Design review of an antibody Fv against an HTH arsR-type domain

The target is a bacterial HTH arsR-type domain-containing protein.

Target sequence: MSTRQPASQLLDAGDPVLGEATALLKAMANENRLRILCLLNGTELSVSELNAKLSLSQSALSQHLAILRREGMVTTRRSSQTIYYSLQGEHAKRIIDALAKLYLA

Starting Fv, numbered sequentially along each chain: VH: EVQLVESGGGLVQPGGSLRLSCAASGFTISNYIIHWVRQAPGKGLEWVAYIFLKIDLTYYADSVKGRFTISADTSKNTAYLQMNSLRAEDTAVYYCARMGFSPDSDGTYIDYWGQGTLVTVSS VL: DIQMTQSPSSLSASVGDRVTITCRASQSISDYLAWYQQKPGKAPKLLIYSATSLQSGVPSRFSGSRSGTDFTLTISSLQPEDFATYYCQQDRSIPFTFGQGTKVEIK

This is the structural model for those sequences.
Amino acid sequence: MSTRQPASQLLDAGDPVLGEATALLKAMANENRLRILCLLNGTELSVSELNAKLSLSQSALSQHLAILRREGMVTTRRSSQTIYYSLQGEHAKRIIDALAKLYLA
Amino acid sequence: EVQLVESGGGLVQPGGSLRLSCAASGFTISNYIIHWVRQAPGKGLEWVAYIFLKIDLTYYADSVKGRFTISADTSKNTAYLQMNSLRAEDTAVYYCARMGFSPDSDGTYIDYWGQGTLVTVSS
Amino acid sequence: DIQMTQSPSSLSASVGDRVTITCRASQSISDYLAWYQQKPGKAPKLLIYSATSLQSGVPSRFSGSRSGTDFTLTISSLQPEDFATYYCQQDRSIPFTFGQGTKVEIK
């Protein structure tokens, strides 16, 4: 047996890794949060710019951004009175790529 | 029991400053969007400012931008509105209010209001 | 900015009457519209959120509806305690804006 299956590796890694993976999946398990993450892929957008591209209220958008920030999915940069959002790390990007492969030809 | 209690209103001359407080109980202020909304005597409601501490987000109405600052102190569970360069048209009852969120429907709504504090700007 | 045009500015009605208050948004706000009741000397109280959702503890004689950018608050059978001023408010976009209010007086 030269290579273990990814599922066995994940299970053998134990509770800390499974906990982080579960938190990632929970943070992405909402249609509007997934839309936000897709919109931020490869770019940065202000709350106003995100709001213009979504059907959410500004207040609902702010709530979802708080969830994504708490879970380490997005990061911010302040420029004067404006906060800009972008993806943090590669995890969201890789999951989005996997979902695209799974559901799209 | 959810409560919001405003204080710090009073009489001030034009160009003066005043700081309003909104003491919250029954909930943790940093978990909610907090608004300031004002009402001039005999007039309608006007949104003034909003803070969401979780993401350090603040917004202001154009009529107060640059003059008013919304802030909060989580150790005191209290929001503040610092009002500088006050004008006669800032005369109003100032309410603080909590905005709730229903994640299942993405519904947002101001579900609790304080009783208000009167600010009078007059020579 | 999104303007909220509320009508009428005031009305008088009898106990038991059906009362309708309208609010029109200057652009699409989806369902992000709330209705508030304010009695003299008191803070506003939420009645309806998300255009049609009745807040907990609010009597079922209050209802909200939407047709495009036109929103309606209906009181099916006016009661003495419904004497108040009513405001609509959008929270789709900053700045959040209120209608100018409708004063309901009991004859």

All structures here are computed models, so every effect on binding is a prediction rather than a measurement.

Trial 1 combines heavy T108R with light D91L. Heavy T108 hydrogen-bonds to target S57 and rests against S59 and A60, while light D91 only grazes target S57, Q58 and S59. The pair ranks far lower than the starting design, which remains the incumbent. The variant cannot be placed reliably on the target, so its contacts are unknown. Arginine may be too long for the space threonine occupies, though the light mutation could also be responsible.

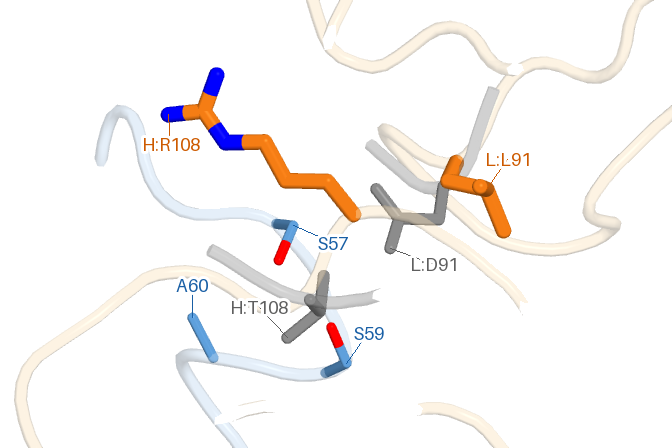
Heavy T108R and light D91L, with old side chains in gray, new ones in orange and target S57, S59 and A60 in blue. These views use one predicted model apiece and draw its polar contacts as dashes; the text counts only contacts that most of the models share.

Trial 2 makes heavy F101L in CDR-H3, where the phenylalanine lies against A60, Q63 and H64 of a target helix. The modelled interaction gets weaker. Leucine keeps only a glancing contact with Q63, and a new hydrogen bond from light Y32 to the target S55 backbone does not compensate. The smaller side chain probably covers too little of the helix.

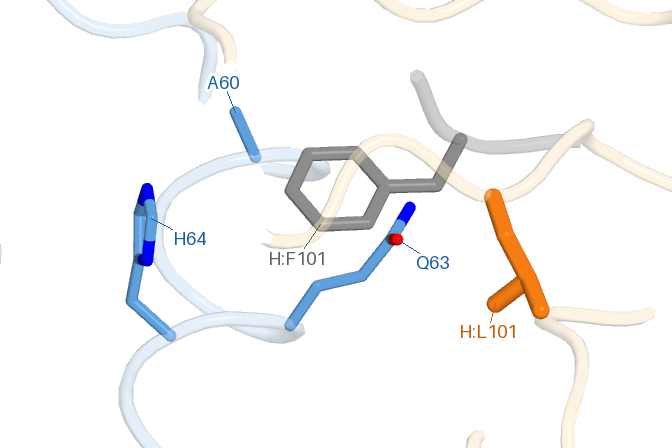
Heavy F101L beside target A60, Q63 and H64.

Trial 3 pairs heavy F101I, at that same helix contact, with light R92Y. Light R92 hydrogen-bonds to the target backbone at N51, L54 and L56 and to the N51 side chain, and its own backbone bonds to that of Q58. These mutations are predicted to be strongly deleterious, and no dependable binding arrangement emerges. Losing either the ring or the arginine's hydrogen-bond donors could be costly, and their shares cannot be separated.

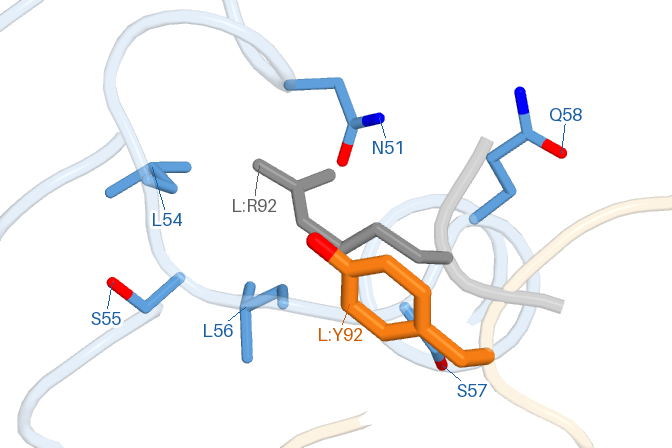
Light R92Y with target N51 and the stretch from L54 to Q58.

Trial 4 introduces heavy T108W and light S93T. The heavy threonine contacts target S57, S59 and A60, whereas the light serine just brushes N51. The variant ranks far below the incumbent, and its position on the target is uncertain. Crowding by tryptophan seems likely, since both bulky replacements of T108 fare badly, but neither is tested alone.

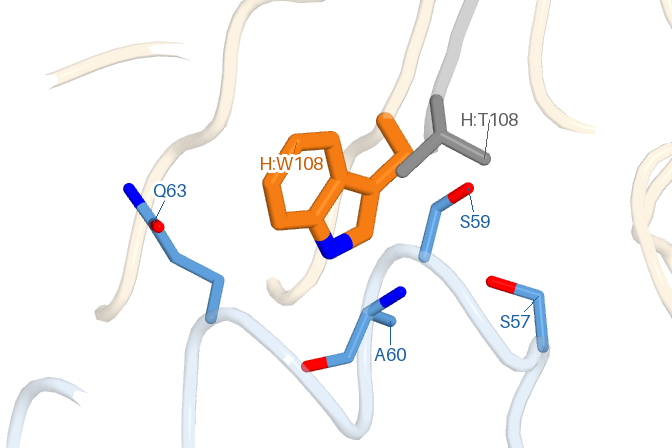
Heavy T108W near target S57, S59, A60 and Q63.

Trial 5 is heavy D106F, replacing an aspartate that hydrogen-bonds to target N32 and H64 and leans on L56. It is expected to hurt greatly, and the model yields no trustworthy complex. Phenylalanine cannot reproduce the carboxylate's hydrogen bonds, and its bulk probably suits this partly polar site poorly.

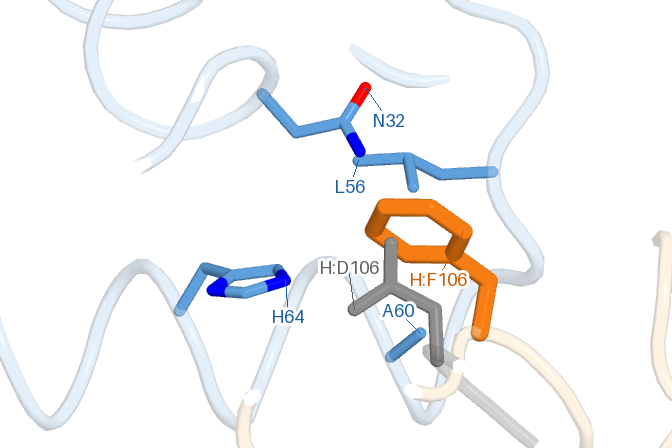
Heavy D106F among target N32, L56, A60 and H64.

Trial 6 makes heavy Y50T in CDR-H2. The tyrosine hydrogen-bonds to target Q58 and S62 and also presses against Q58. The mutation is predicted to be roughly neutral, so the starting design stays. Threonine has no lasting target contact, but light D91 gains hydrogen bonds to the Q58 backbone and to S59, and light F96 settles against Q58. These gains may offset the missing tyrosine.

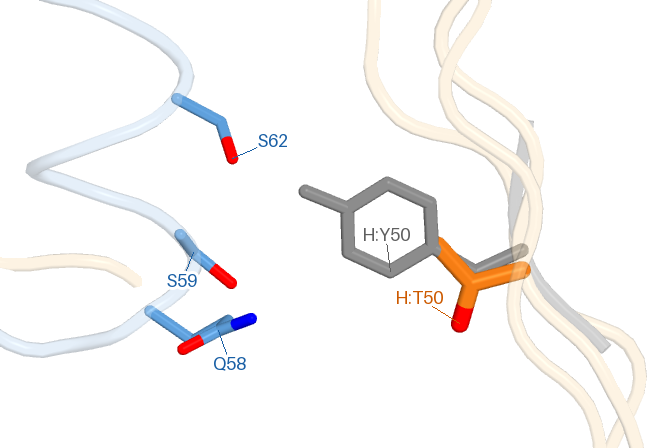
Heavy Y50T with target Q58, S59 and S62.

Trial 7 tests heavy L57Q/G100Q. L57 skims target V47, Q58, S62 and I83, and G100 has no consistent contact. The modelled interaction gets stronger, and this variant becomes the incumbent. Heavy Q57 hydrogen-bonds to target S62, and neighbouring heavy D56 gains a salt bridge to target R69. An amide plausibly suits the serine better than leucine does. Heavy Q100 still makes no steady contact but might influence the shape of CDR-H3, so the credit belongs to the pair.

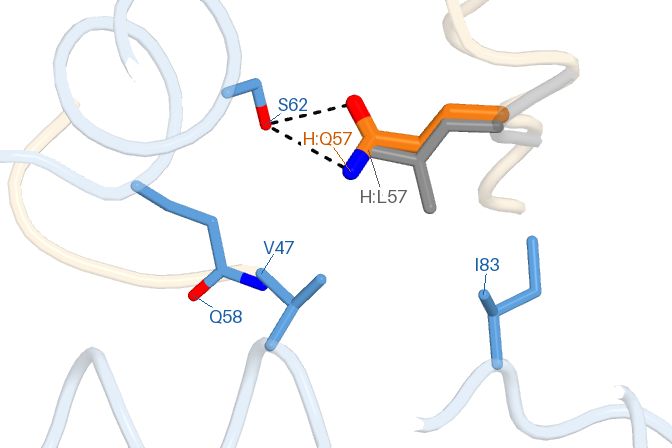
Heavy L57Q near target V47, Q58, S62 and I83.

Trial 8 applies heavy I55W to an isoleucine nestled against target S62, L65 and A66. The design ranks far lower than the new incumbent, with no reliable placement on the target. The likely explanation is that the indole needs more room than this part of the helix surface offers.

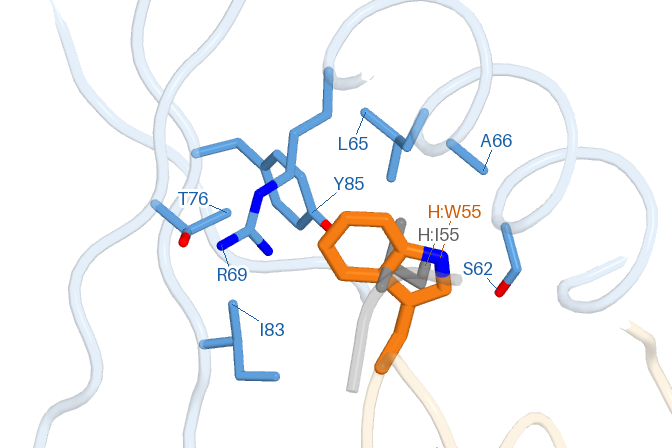
Heavy I55W with surrounding target residues, including S62, L65, A66 and R69.

Trial 9 makes light S93I, where serine has only faint contact with target N51 and Q58. The ranking is essentially unchanged, and the mutation is not kept. Isoleucine touches the same residues just as lightly, suggesting that this side chain contributes little to the interface.

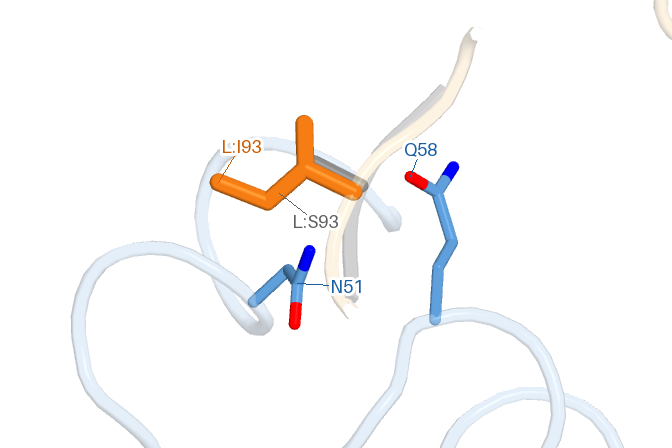
Light S93I beside target N51 and Q58.

Trial 10 joins heavy G107S with light I94V. The glycine has no persistent target contact, and the isoleucine sits against target Q58. Together they are predicted to be beneficial, and both pass into the incumbent. Light V94 keeps the Q58 packing and adds a hydrogen bond to it through its own backbone, although light R92 stops packing against target L56. Heavy S107 makes no lasting contact. The smaller valine may let the backbone approach Q58, or serine may steady CDR-H3, and the trial cannot tell which matters.

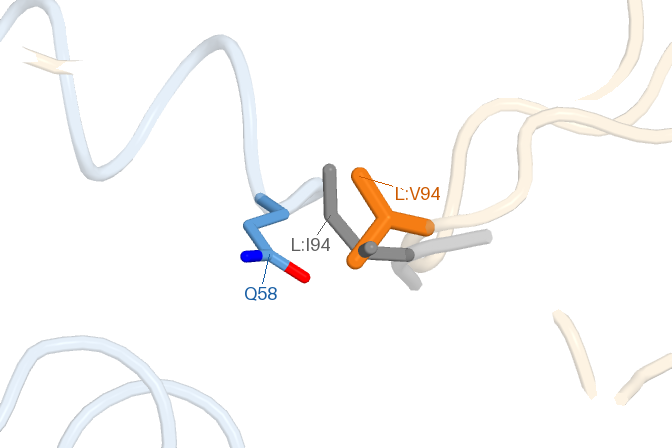
Light I94V next to target Q58.

Trial 11 is light R92H, changing the arginine that hydrogen-bonds to target N51, L54, L56 and Q58. It is expected to hurt. Histidine retains only the bond between its backbone and that of Q58. A close approach of like charges, heavy K54 and target R70, also disappears without rescuing the design. Histidine probably lacks the reach and the spread of donors with which arginine engages the target loop's backbone.

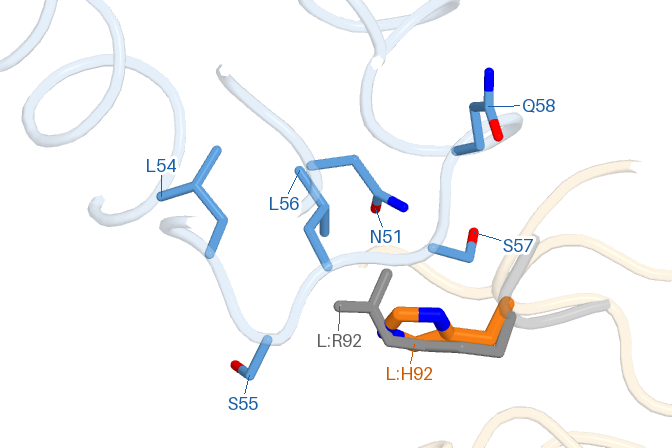
Light R92H with target N51 and residues L54 through Q58.

Trial 12 makes heavy I33Q/M99Y, at two residues that both lie against target S59. The result ranks lower than the incumbent. Both replacements still pack there, Q33 adds a hydrogen bond to S59, and heavy Y59 comes against target Q58. However, the hydrogen bonds from heavy Y50 to target S62 and from light V94 to target Q58 are lost. The extra bulk or polarity around S59 may displace these neighbours.

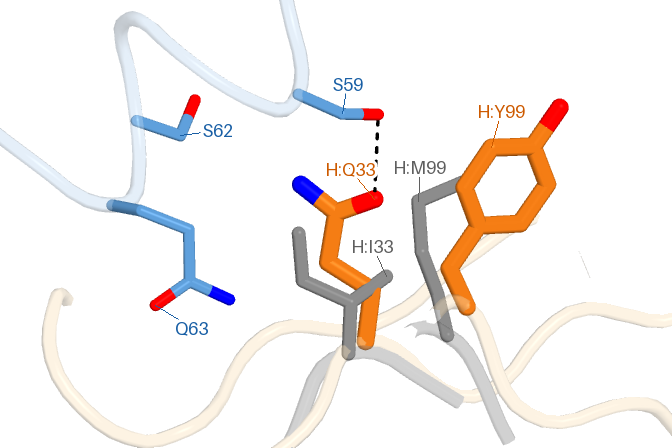
Heavy I33Q/M99Y near target S59, S62 and Q63.

Trial 13 tests light D91S/F96Y. In the incumbent, D91 grazes target S57 and Q58, and F96 grazes S59. The modelled interaction weakens. Y96 hydrogen-bonds to the side chain and backbone of S59, while S91 only brushes S57. Light Y32 gains a bond to the target S57 backbone and light R92 regains its L56 packing, but heavy Y50 loses its bond to S62 and heavy M99 its packing on S59. The Y50 loss recurs from trial 12 and may matter, though these mixed changes do not clearly explain the outcome.

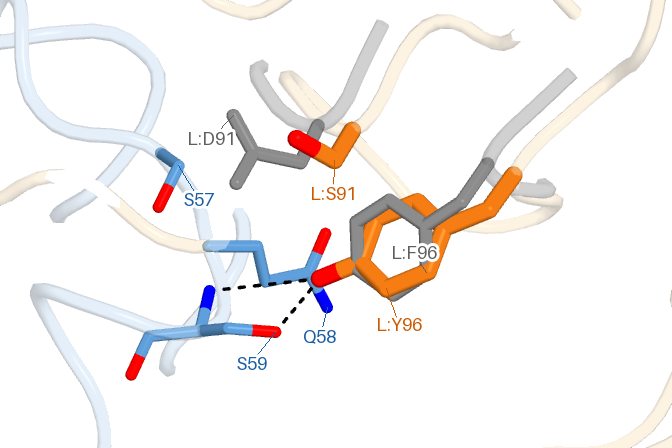
Light D91S/F96Y beside target S57, Q58 and S59.

Trial 14 makes heavy Y50T in the current incumbent, where the tyrosine hydrogen-bonds to target S62. Here it is predicted to be strongly deleterious. Threonine again falls out of steady contact, heavy Q57 loses its bond to S62, and heavy F52 shifts from target Q63 and A66 toward S59. Light Y32 and R92 gain contacts with target S57 and L56, but the light D91 and F96 gains of trial 6 do not reappear. In this background the tyrosine seems to hold CDR-H2 in position, which shows that a neutral result need not survive other mutations.

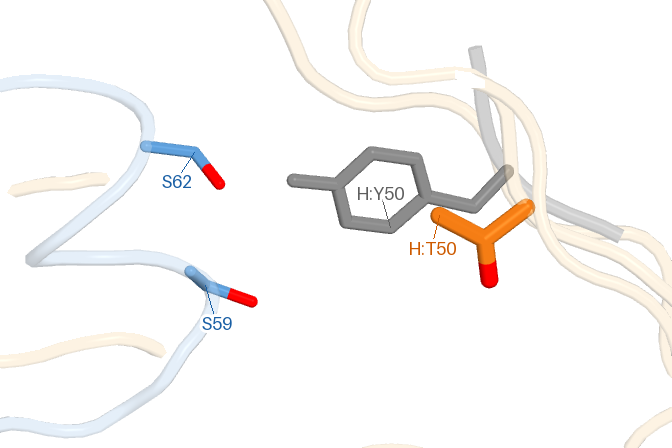
Heavy Y50T with target S59 and S62.

Trial 15 introduces heavy F101W, where the phenyl ring covers target A60, Q63 and H64. The mutation is expected to help and joins the incumbent. Tryptophan keeps those contacts and extends to I67, probably because its larger ring system spans more of the helix. Heavy Y59 and D106 gain packing on target Q58 and A60 respectively, and light Y32 bonds to the S57 backbone. Heavy K54 no longer sits close to target R70, while heavy M99 gives up its packing on S59.

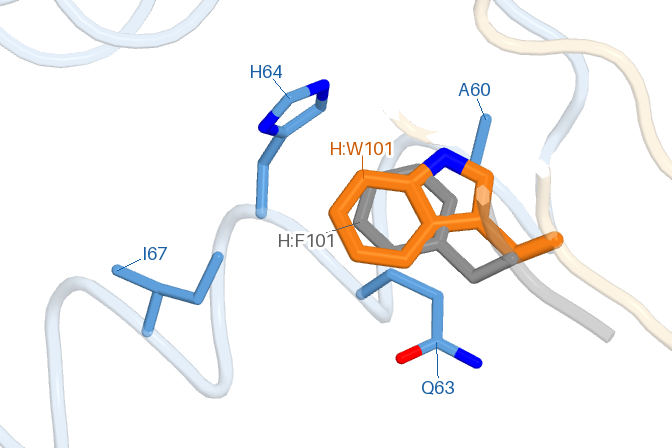
Heavy F101W alongside target A60, Q63, H64 and I67.

Trial 16 makes heavy W101H, replacing the indole that spans target A60, Q63, H64 and I67. The design ranks lower, and tryptophan stays. Histidine packs only against A60 and Q63, and the salt bridge between heavy D56 and target R69 is lost. Taken with the leucine result, this suggests that the site rewards a broad hydrophobic ring surface more than aromaticity alone.

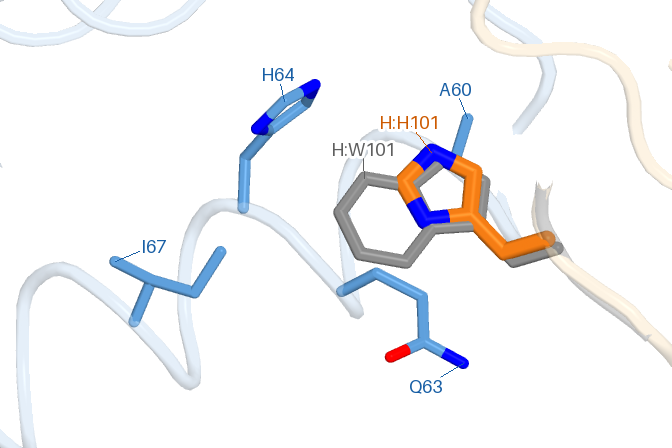
Heavy W101H alongside target A60, Q63, H64 and I67.

The best design is the incumbent from trial 15, carrying heavy L57Q/G100Q/F101W/G107S and light I94V. It ranks far higher than the start, and its interface is predicted with confidence.

Final sequence: VH: EVQLVESGGGLVQPGGSLRLSCAASGFTISNYIIHWVRQAPGKGLEWVAYIFLKIDQTYYADSVKGRFTISADTSKNTAYLQMNSLRAEDTAVYYCARMQWSPDSDSTYIDYWGQGTLVTVSS VL: DIQMTQSPSSLSASVGDRVTITCRASQSISDYLAWYQQKPGKAPKLLIYSATSLQSGVPSRFSGSRSGTDFTLTISSLQPEDFATYYCQQDRSVPFTFGQGTKVEIK

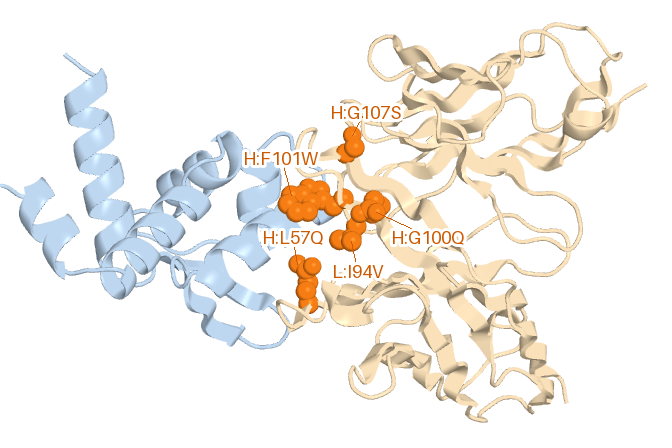
The whole final complex, with the target in pale blue, the binder in pale orange and side chains that differ from the start as orange spheres.

The predictions favor a binder that covers the target helix from Q58 to I67 and hydrogen-bonds to the loop just before it. On the helix, they prefer a large aromatic at heavy 101, with tryptophan the best of those tried, and isoleucine over tryptophan at heavy 55. Target S62 is served by the polar groups of heavy Y50 and Q57, and target R69 by the carboxylate of heavy D56. Around the loop, they favor arginine at light 92 for the target backbone and aspartate at heavy 106 for target N32 and H64. A small hydroxyl-bearing residue at heavy 108 and valine at light 94 also appear suitable, although that evidence comes from paired mutations.

The predictions argue against bulk at heavy 55, 106 and probably 108, smaller side chains at heavy 101, and replacing light R92 or, in the improved background, heavy Y50. Light 93 appears to offer little. Added hydrogen bonds to target S59 bring no predicted gain in the variants that make them, all of which give up established contacts nearby.